Nanobody mutations at the surface of ArdR

A tryptophan on one strand of the antirestriction protein ArdR marks the site this nanobody faces, with tyrosines and polar side chains around it. Every structure and binding outcome here is computed, not measured.

Target sequence: MGYLLSTVRAVARTYRRTNPERQGGIVLVWQGQAYGWKDCLRNANHEQPGAYAIDEDGHVFVAEGGNAYDGAKCWVAVTDPGTST

Starting nanobody: QVQLQESGGGLVQAGGSLRLSCTTSGFTDDTGPVSWFRQAPGEEREFVGAIFLINDGTDYADSVEGRFTISRDNAKNTFYLQMNSLKTEDTAVYYCARPDGTGYFSLVRRGYTVWGQGTQVTVSS

Predicted structure:
Amino acid sequence: MGYLLSTVRAVARTYRRTNPERQGGIVLVWQGQAYGWKDCLRNANHEQPGAYAIDEDGHVFVAEGGNAYDGAKCWVAVTDPGTST
Amino acid sequence: QVQLQESGGGLVQAGGSLRLSCTTSGFTDDTGPVSWFRQAPGEEREFVGAIFLINDGTDYADSVEGRFTISRDNAKNTFYLQMNSLKTEDTAVYYCARPDGTGYFSLVRRGYTVWGQGTQVTVSS
């Protein structure tokens, strides 16, 4: 199950607005809620599969592979969904 | 130096309610989630729910969604698990846990390195 890119971007913007001292980096989002911030995109195995990371420019990454115990295997850049047909 | 201690367990009848407490010490603020887990005899430890310290957001396992609530006090030293509509299958030892102060681990289970001793909850029919 995934979230709309607009939703995760809005959550990240709200986090940054309320935390102006944390510039740059990425905002971590799980189940529609910000849960962390890091100064850069780090190893995916620190996050659970299905977590999102959003940078200041609105680029979205999703943690994929692995499992909830070991963490994800990689970050995958998520582009705005166009028609896949 | 960092420690967690659960309390509030006991015997309760099915349909009843119970509130568990997790008292923290030695932590700096805002270093990651605080989570509740449970373990019934002969079973693996099961995630129950988490509270994220950056915004008090919560996440719950499907088996307890709508019945259990996690909160914290304004002093930020105590976290609660309010358990309502208890069922016999909720019988377990309940633990609170969190990462050891690296500050940025999420729901990744292997990152939970600080655990309380556990408190027994028994739900009778």

Numbering runs sequentially along each chain. Initially, the binder's CDR2 loop lies against the target's strands around Trp30 and Tyr35, while CDR3 reaches the target's helical Asn45 and His46 and its Ala68 to Gly71 loop. Each round mutates the template, meaning the best binder so far.

Round 1. Tryptophan in place of Phe52, glutamate in place of Tyr104 and tryptophan in place of Arg109 in the binder are predicted to weaken binding. In the template, Phe52 of CDR2 rests on target Tyr35, while in CDR3 Tyr104 meets target Lys38 and Arg109 lies along target Ala68 and Tyr69. The variant cannot be placed reliably, so no single mutation can be blamed.

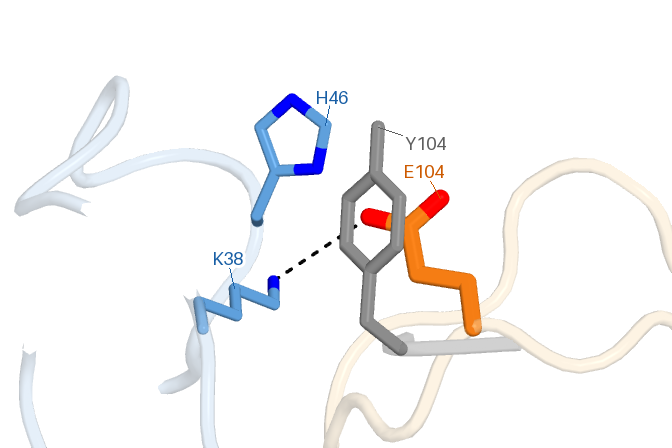
Glutamate in place of Tyr104 near target Lys38 and His46, with the old side chain gray, the new one orange and target residues blue. These views use one predicted model apiece and draw its polar contacts as dashes; only those that persist from model to model count as bonds in the text.

Round 2. With tyrosine in place of Phe52, methionine in place of Gly57 and isoleucine in place of Asp59, all in CDR2, affinity is estimated to be far higher than the template's. Tyr52 leaves target Tyr35 to lie against and hydrogen-bond with target Gln48. Ile59 trades the aspartate's hydrogen bond and packing with target Trp30 for contact with target Tyr69, a plausible partner for a nonpolar side chain. Met57 finds no lasting partner.

The whole binder shifts. Its Thr31 gains target Tyr35 and its framework Phe47 gains target Tyr69, while Ile54 leaves target Tyr15 and Gly36, and Asn55 loses its bond to the backbone of target Ala34. The three mutations are carried forward together.

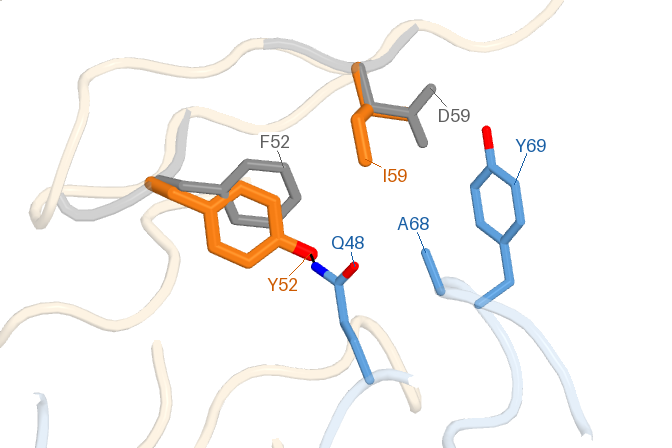
Tyrosine in place of Phe52 and isoleucine in place of Asp59 near target Gln48 and Tyr69, with the old binder overlaid.

Round 3. Per the model, serine in place of Tyr104, aspartate in place of Phe105 and histidine in place of Ser106 probably lower affinity sharply. In the shifted template, Tyr104 touches target His46, Phe105 sits against target Trp30, Tyr35 and Gln48, and Ser106 hydrogen-bonds to the backbone of target Asn45 and His46. No dependable pose emerges. A carboxylate likely suits that aromatic patch poorly, though its effect is not isolated.

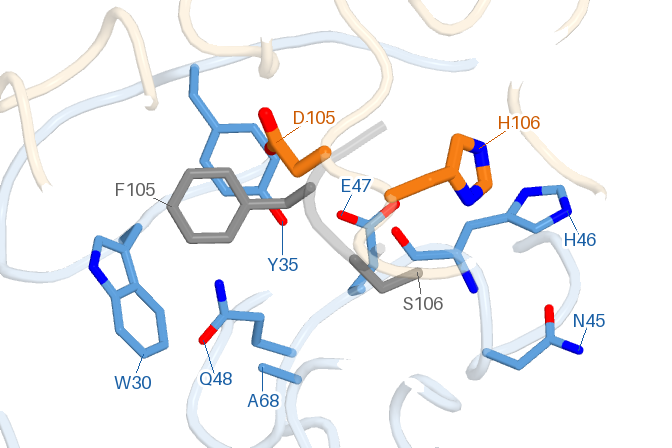
Aspartate in place of Phe105 and histidine in place of Ser106, overlaid near target Trp30, Tyr35 and His46.

Round 4. The binder bearing aspartate in place of Ile59, glycine in place of Thr102 and phenylalanine in place of Tyr104 is predicted to engage the target much less tightly than the template does. Its placement is uncertain. Thr102 has no stable contact to lose, and phenylalanine retains the ring that meets target His46. Putting a charge back where Ile59 touches target Tyr69 is therefore a suspect, but glycine could also loosen CDR3.

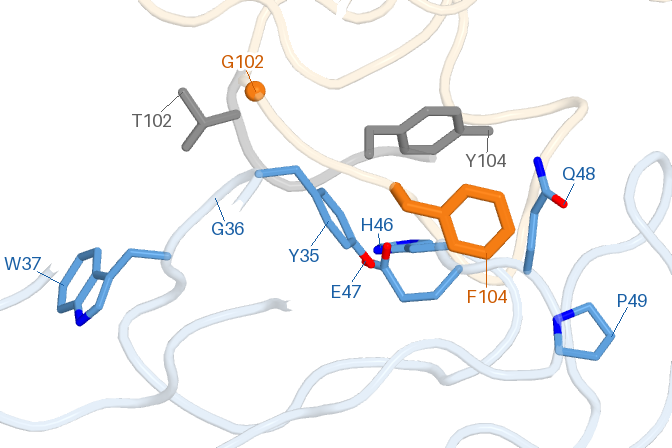
Phenylalanine in place of Tyr104 and glycine in place of Thr102, overlaid near target Tyr35 and His46.

Round 5. The form with threonine in place of Met57 grips the target more tightly in the prediction. Where methionine has no settled contact, threonine rests on target Trp30 and hydrogen-bonds to target Gln31. Its short side chain offers both a methyl and a hydroxyl, which seems to suit a ring beside an amide. Nearby, binder Ile54 gains contact with target Trp30, and binder Asn55 bonds to target Gln31. Thr57 joins the template.

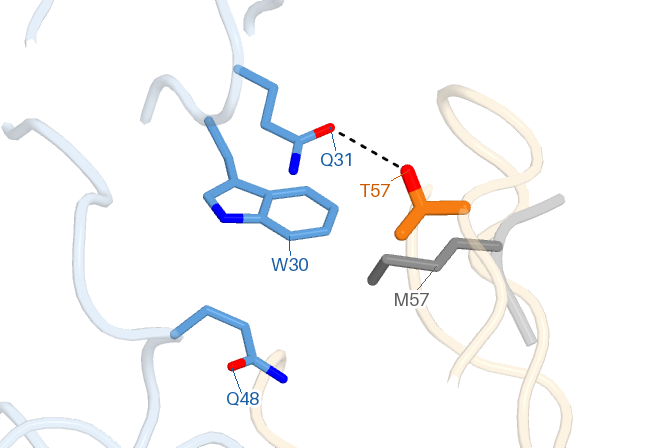
Threonine in place of Met57, with target Trp30, Gln31 and Gln48.

Round 6. Glutamate in place of Tyr52, glutamate in place of Asn55 and phenylalanine in place of Tyr104 are predicted to weaken binding greatly. The template's Tyr52 now touches target Trp30 as well as Gln48, Asn55 bonds to target Gln31, and Tyr104 meets target His46. The variant has no clear pose, perhaps because two new negative charges are costly to shield from water.

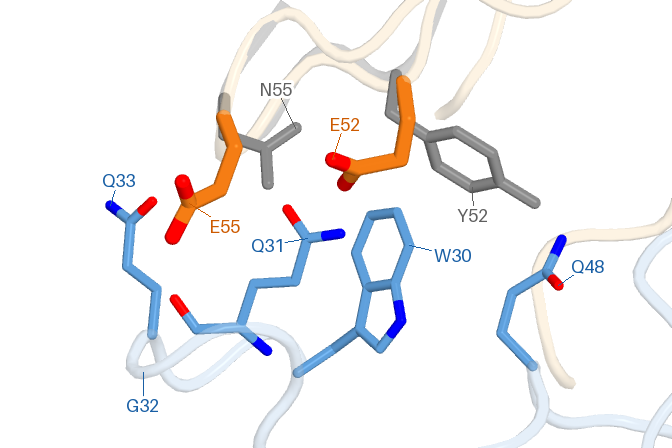
Glutamates in place of Asn55 and Tyr52, overlaid near target Trp30, Gln31 and Gln48.

Round 7. With aspartate in place of Asn55 and tyrosines in place of Phe105 and Ser106, estimated affinity is far below the template's. The new contacts cannot be resolved. Aspartate lacks the amide that may donate the bond to target Gln31, Tyr105 adds a hydroxyl at the aromatic patch, and Tyr106 may be too large to lie along target Asn45 to Glu47. Any of these could contribute.

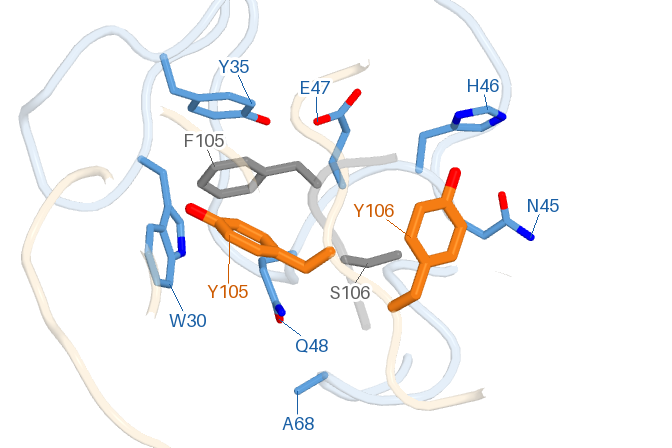
Tyrosines in place of Phe105 and Ser106, overlaid near target Trp30, Tyr35, Asn45 and His46.

Round 8. Per the model, methionine in place of Ile54, tyrosine in place of Asn55 and methionine in place of Phe105 probably cut affinity steeply. Ile54 and Phe105 both lean on target Trp30 and Tyr35, and flexible methionines may cover those rings less well. The Asn55 amide that bonds to target Gln31 also goes. Without a trustworthy pose, these remain inferences.

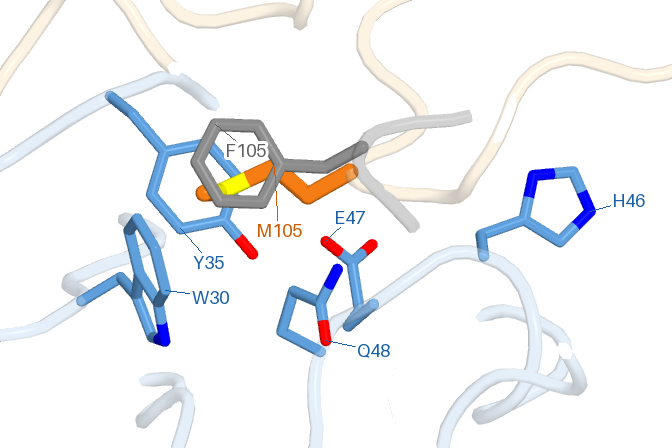
Methionine in place of Phe105, overlaid near target Trp30, Tyr35 and Gln48.

Round 9. The binder bearing asparagine in place of Thr57, threonine in place of Ser106 and glycine in place of Leu107 is expected to engage the target far less tightly than the template does. Leu107 lies against target Ala68 and Tyr69 and shares a main-chain hydrogen bond with that alanine, so glycine takes away a packing side chain. The other mutations may disturb contacts around target Gln31 and His46, but the variant's position is unresolved.

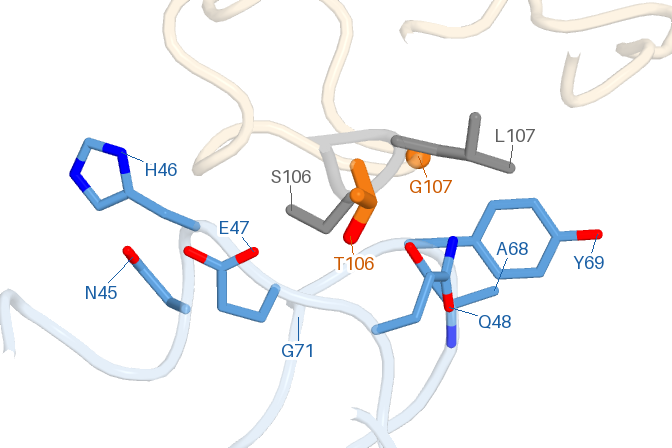
Threonine in place of Ser106 and glycine in place of Leu107, overlaid near target His46, Ala68 and Tyr69.

Round 10. The form with lysine in place of Leu107 is modelled to grip the target much less tightly. This mutation alone leaves no reliable pose. Lysine could in principle keep the main-chain bond to target Ala68, so the loss suggests that the surface of target Ala68 and Tyr69 prefers a branched, uncharged side chain.

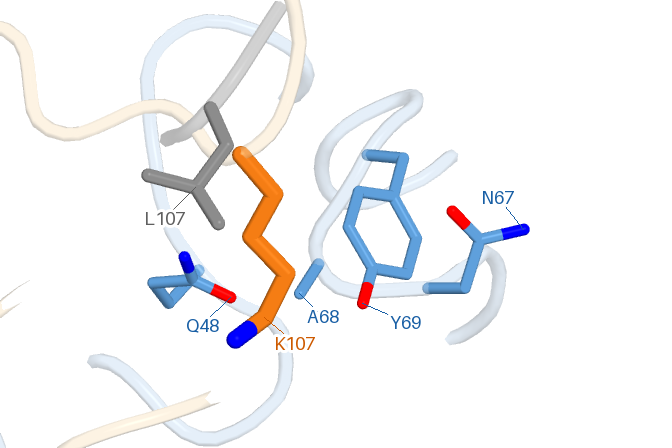
Lysine in place of Leu107, overlaid near target Ala68 and Tyr69.

Round 11. Histidine in place of Thr31, leucine in place of Asn55 and arginine in place of Tyr104 severely weaken predicted binding. Thr31, in CDR1, touches target Tyr35 and bonds to its backbone, an approach that histidine may be too bulky to copy. Leucine's side chain cannot hydrogen-bond to target Gln31, and arginine replaces the ring at target His46. No firm pose separates these possibilities.

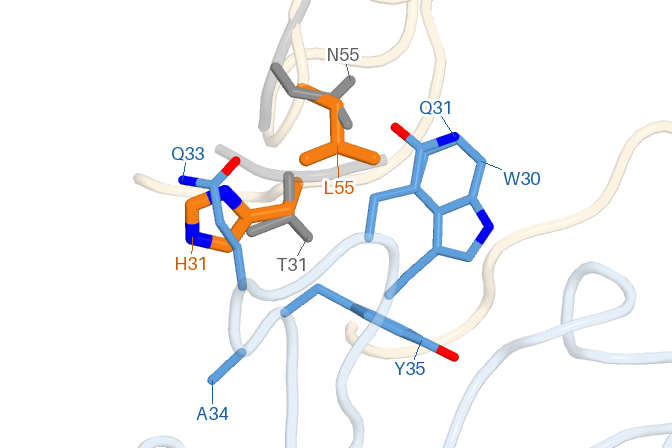
Leucine in place of Asn55 and histidine in place of Thr31, overlaid near target Gln31 and Tyr35.

Round 12. With alanine in place of Asn55, affinity is estimated to be much lower than the template's. The asparagine's hydrogen bond to target Gln31 is beyond a methyl group, and the binder no longer settles convincingly. That bond appears important, which fits the losses in the earlier combinations carrying glutamate, aspartate, tyrosine or leucine here.

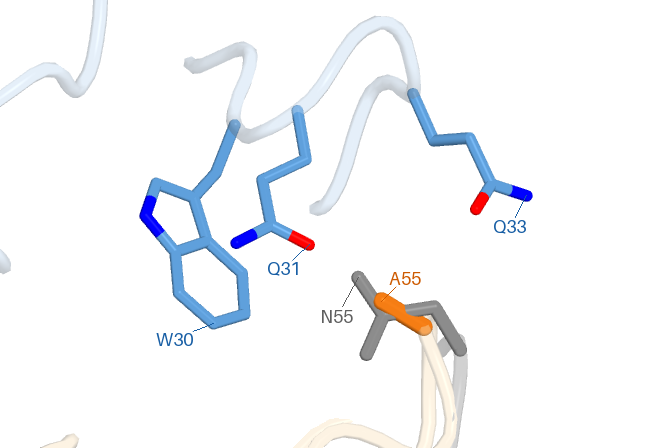
Alanine in place of Asn55, overlaid near target Trp30, Gln31 and Gln33.

Round 13. Per the model, histidine in place of Leu107 probably lowers affinity by a wide margin. Its contacts are undetermined, but a flat, polar ring seems a poor substitute for leucine against target Ala68 and Tyr69. As with lysine, the likely problem is the loss of a well-fitting aliphatic group.

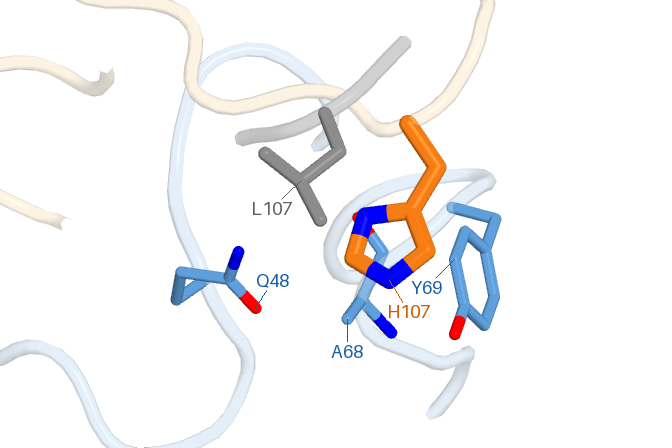
Histidine in place of Leu107, overlaid near target Gln48, Ala68 and Tyr69.

Round 14. The binder bearing tryptophan in place of Tyr52, methionine in place of Phe105 and lysine in place of Ser106 is computed to engage the target far less tightly than the template does. The rings that share target Trp30 and Gln48 both change, and a long, charged side chain replaces the serine beside target Asn45 and His46. The pose is doubtful, and the effects cannot be told apart.

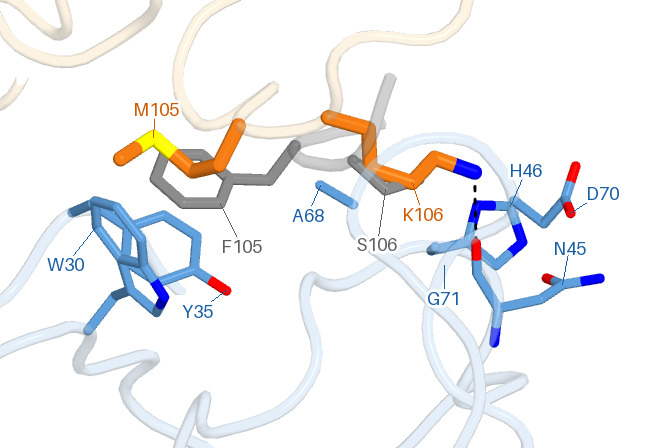
Lysine in place of Ser106 and methionine in place of Phe105, with target Trp30, Tyr35, His46 and Asp70.

Round 15. The form with glycine in place of Tyr52 is predicted to grip the target far more loosely. Glycine has neither the ring that rests on target Trp30 and Gln48 nor a side chain to bond with the latter, and no convincing pose remains. Added flexibility in CDR2 may also play a part.

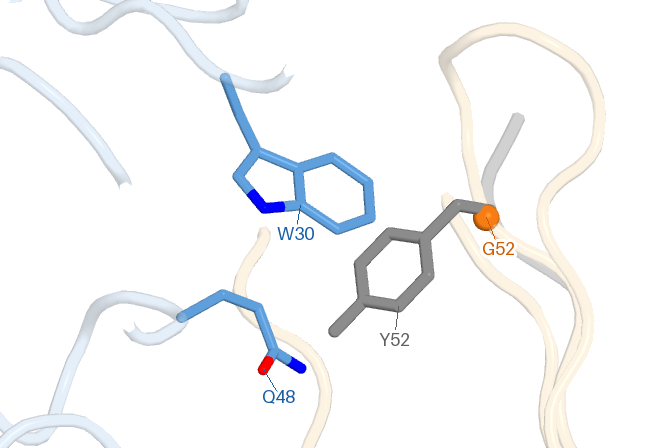
Glycine in place of Tyr52, overlaid near target Trp30 and Gln48.

Round 16. Phenylalanine in place of Tyr52 in the binder greatly weakens computed binding. This return to the starting residue keeps the ring and removes only the hydroxyl, yet the binder cannot be positioned with confidence. The hydrogen bond to target Gln48 therefore seems central to the template's pose.

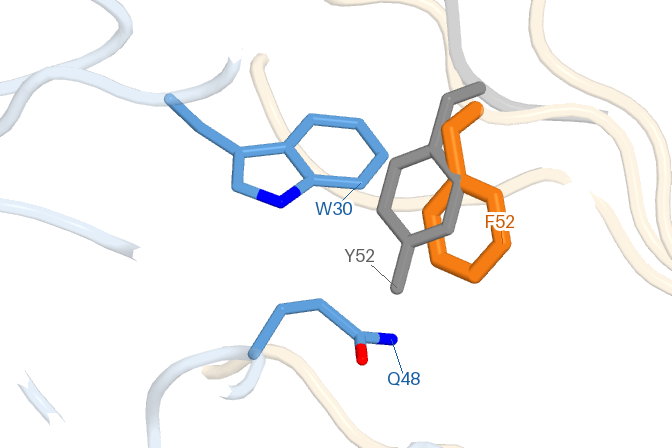
Phenylalanine in place of Tyr52, overlaid near target Trp30 and Gln48.

The best design overall comes from round 5 and carries Tyr52, Thr57 and Ile59. Its interface is modelled with confidence, and its predicted binding is far stronger than the starting nanobody's.

Final nanobody: QVQLQESGGGLVQAGGSLRLSCTTSGFTDDTGPVSWFRQAPGEEREFVGAIYLINDTTIYADSVEGRFTISRDNAKNTFYLQMNSLKTEDTAVYYCARPDGTGYFSLVRRGYTVWGQGTQVTVSS

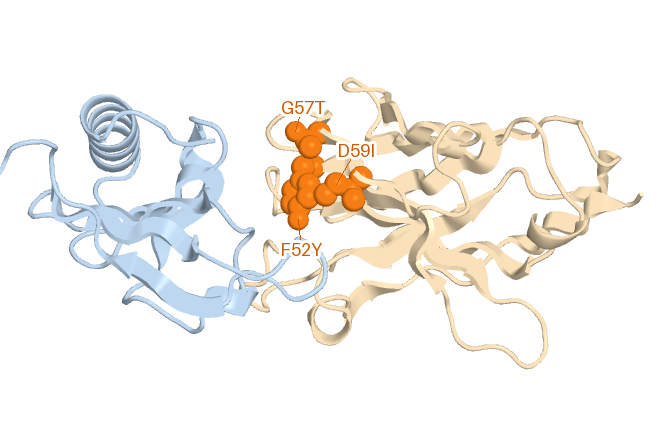
The final complex, with the target pale blue, the binder pale orange and side chains that differ from the start as orange spheres.

The predictions favor a binder that covers the target's aromatic rings and hydrogen-bonds to the glutamines beside them. Single mutations give the firmest guidance: tyrosine at binder position 52 for target Trp30 and Gln48, asparagine at 55 for target Gln31, threonine at 57 for target Trp30 and Gln31, and leucine at 107 for target Ala68 and Tyr69.

Less directly, combined mutations and modelled contacts support nonpolar Ile54 and Phe105 over target Trp30 and Tyr35, Ile59 against target Tyr69, Tyr104 against target His46, and small, polar Thr31 and Ser106 along the target's backbone. The predictions argue against removing the hydroxyl at 52 or the amide at 55, against charged or polar replacements at 107 and, more tentatively, against charge at 59 or 105 and added bulk at 106.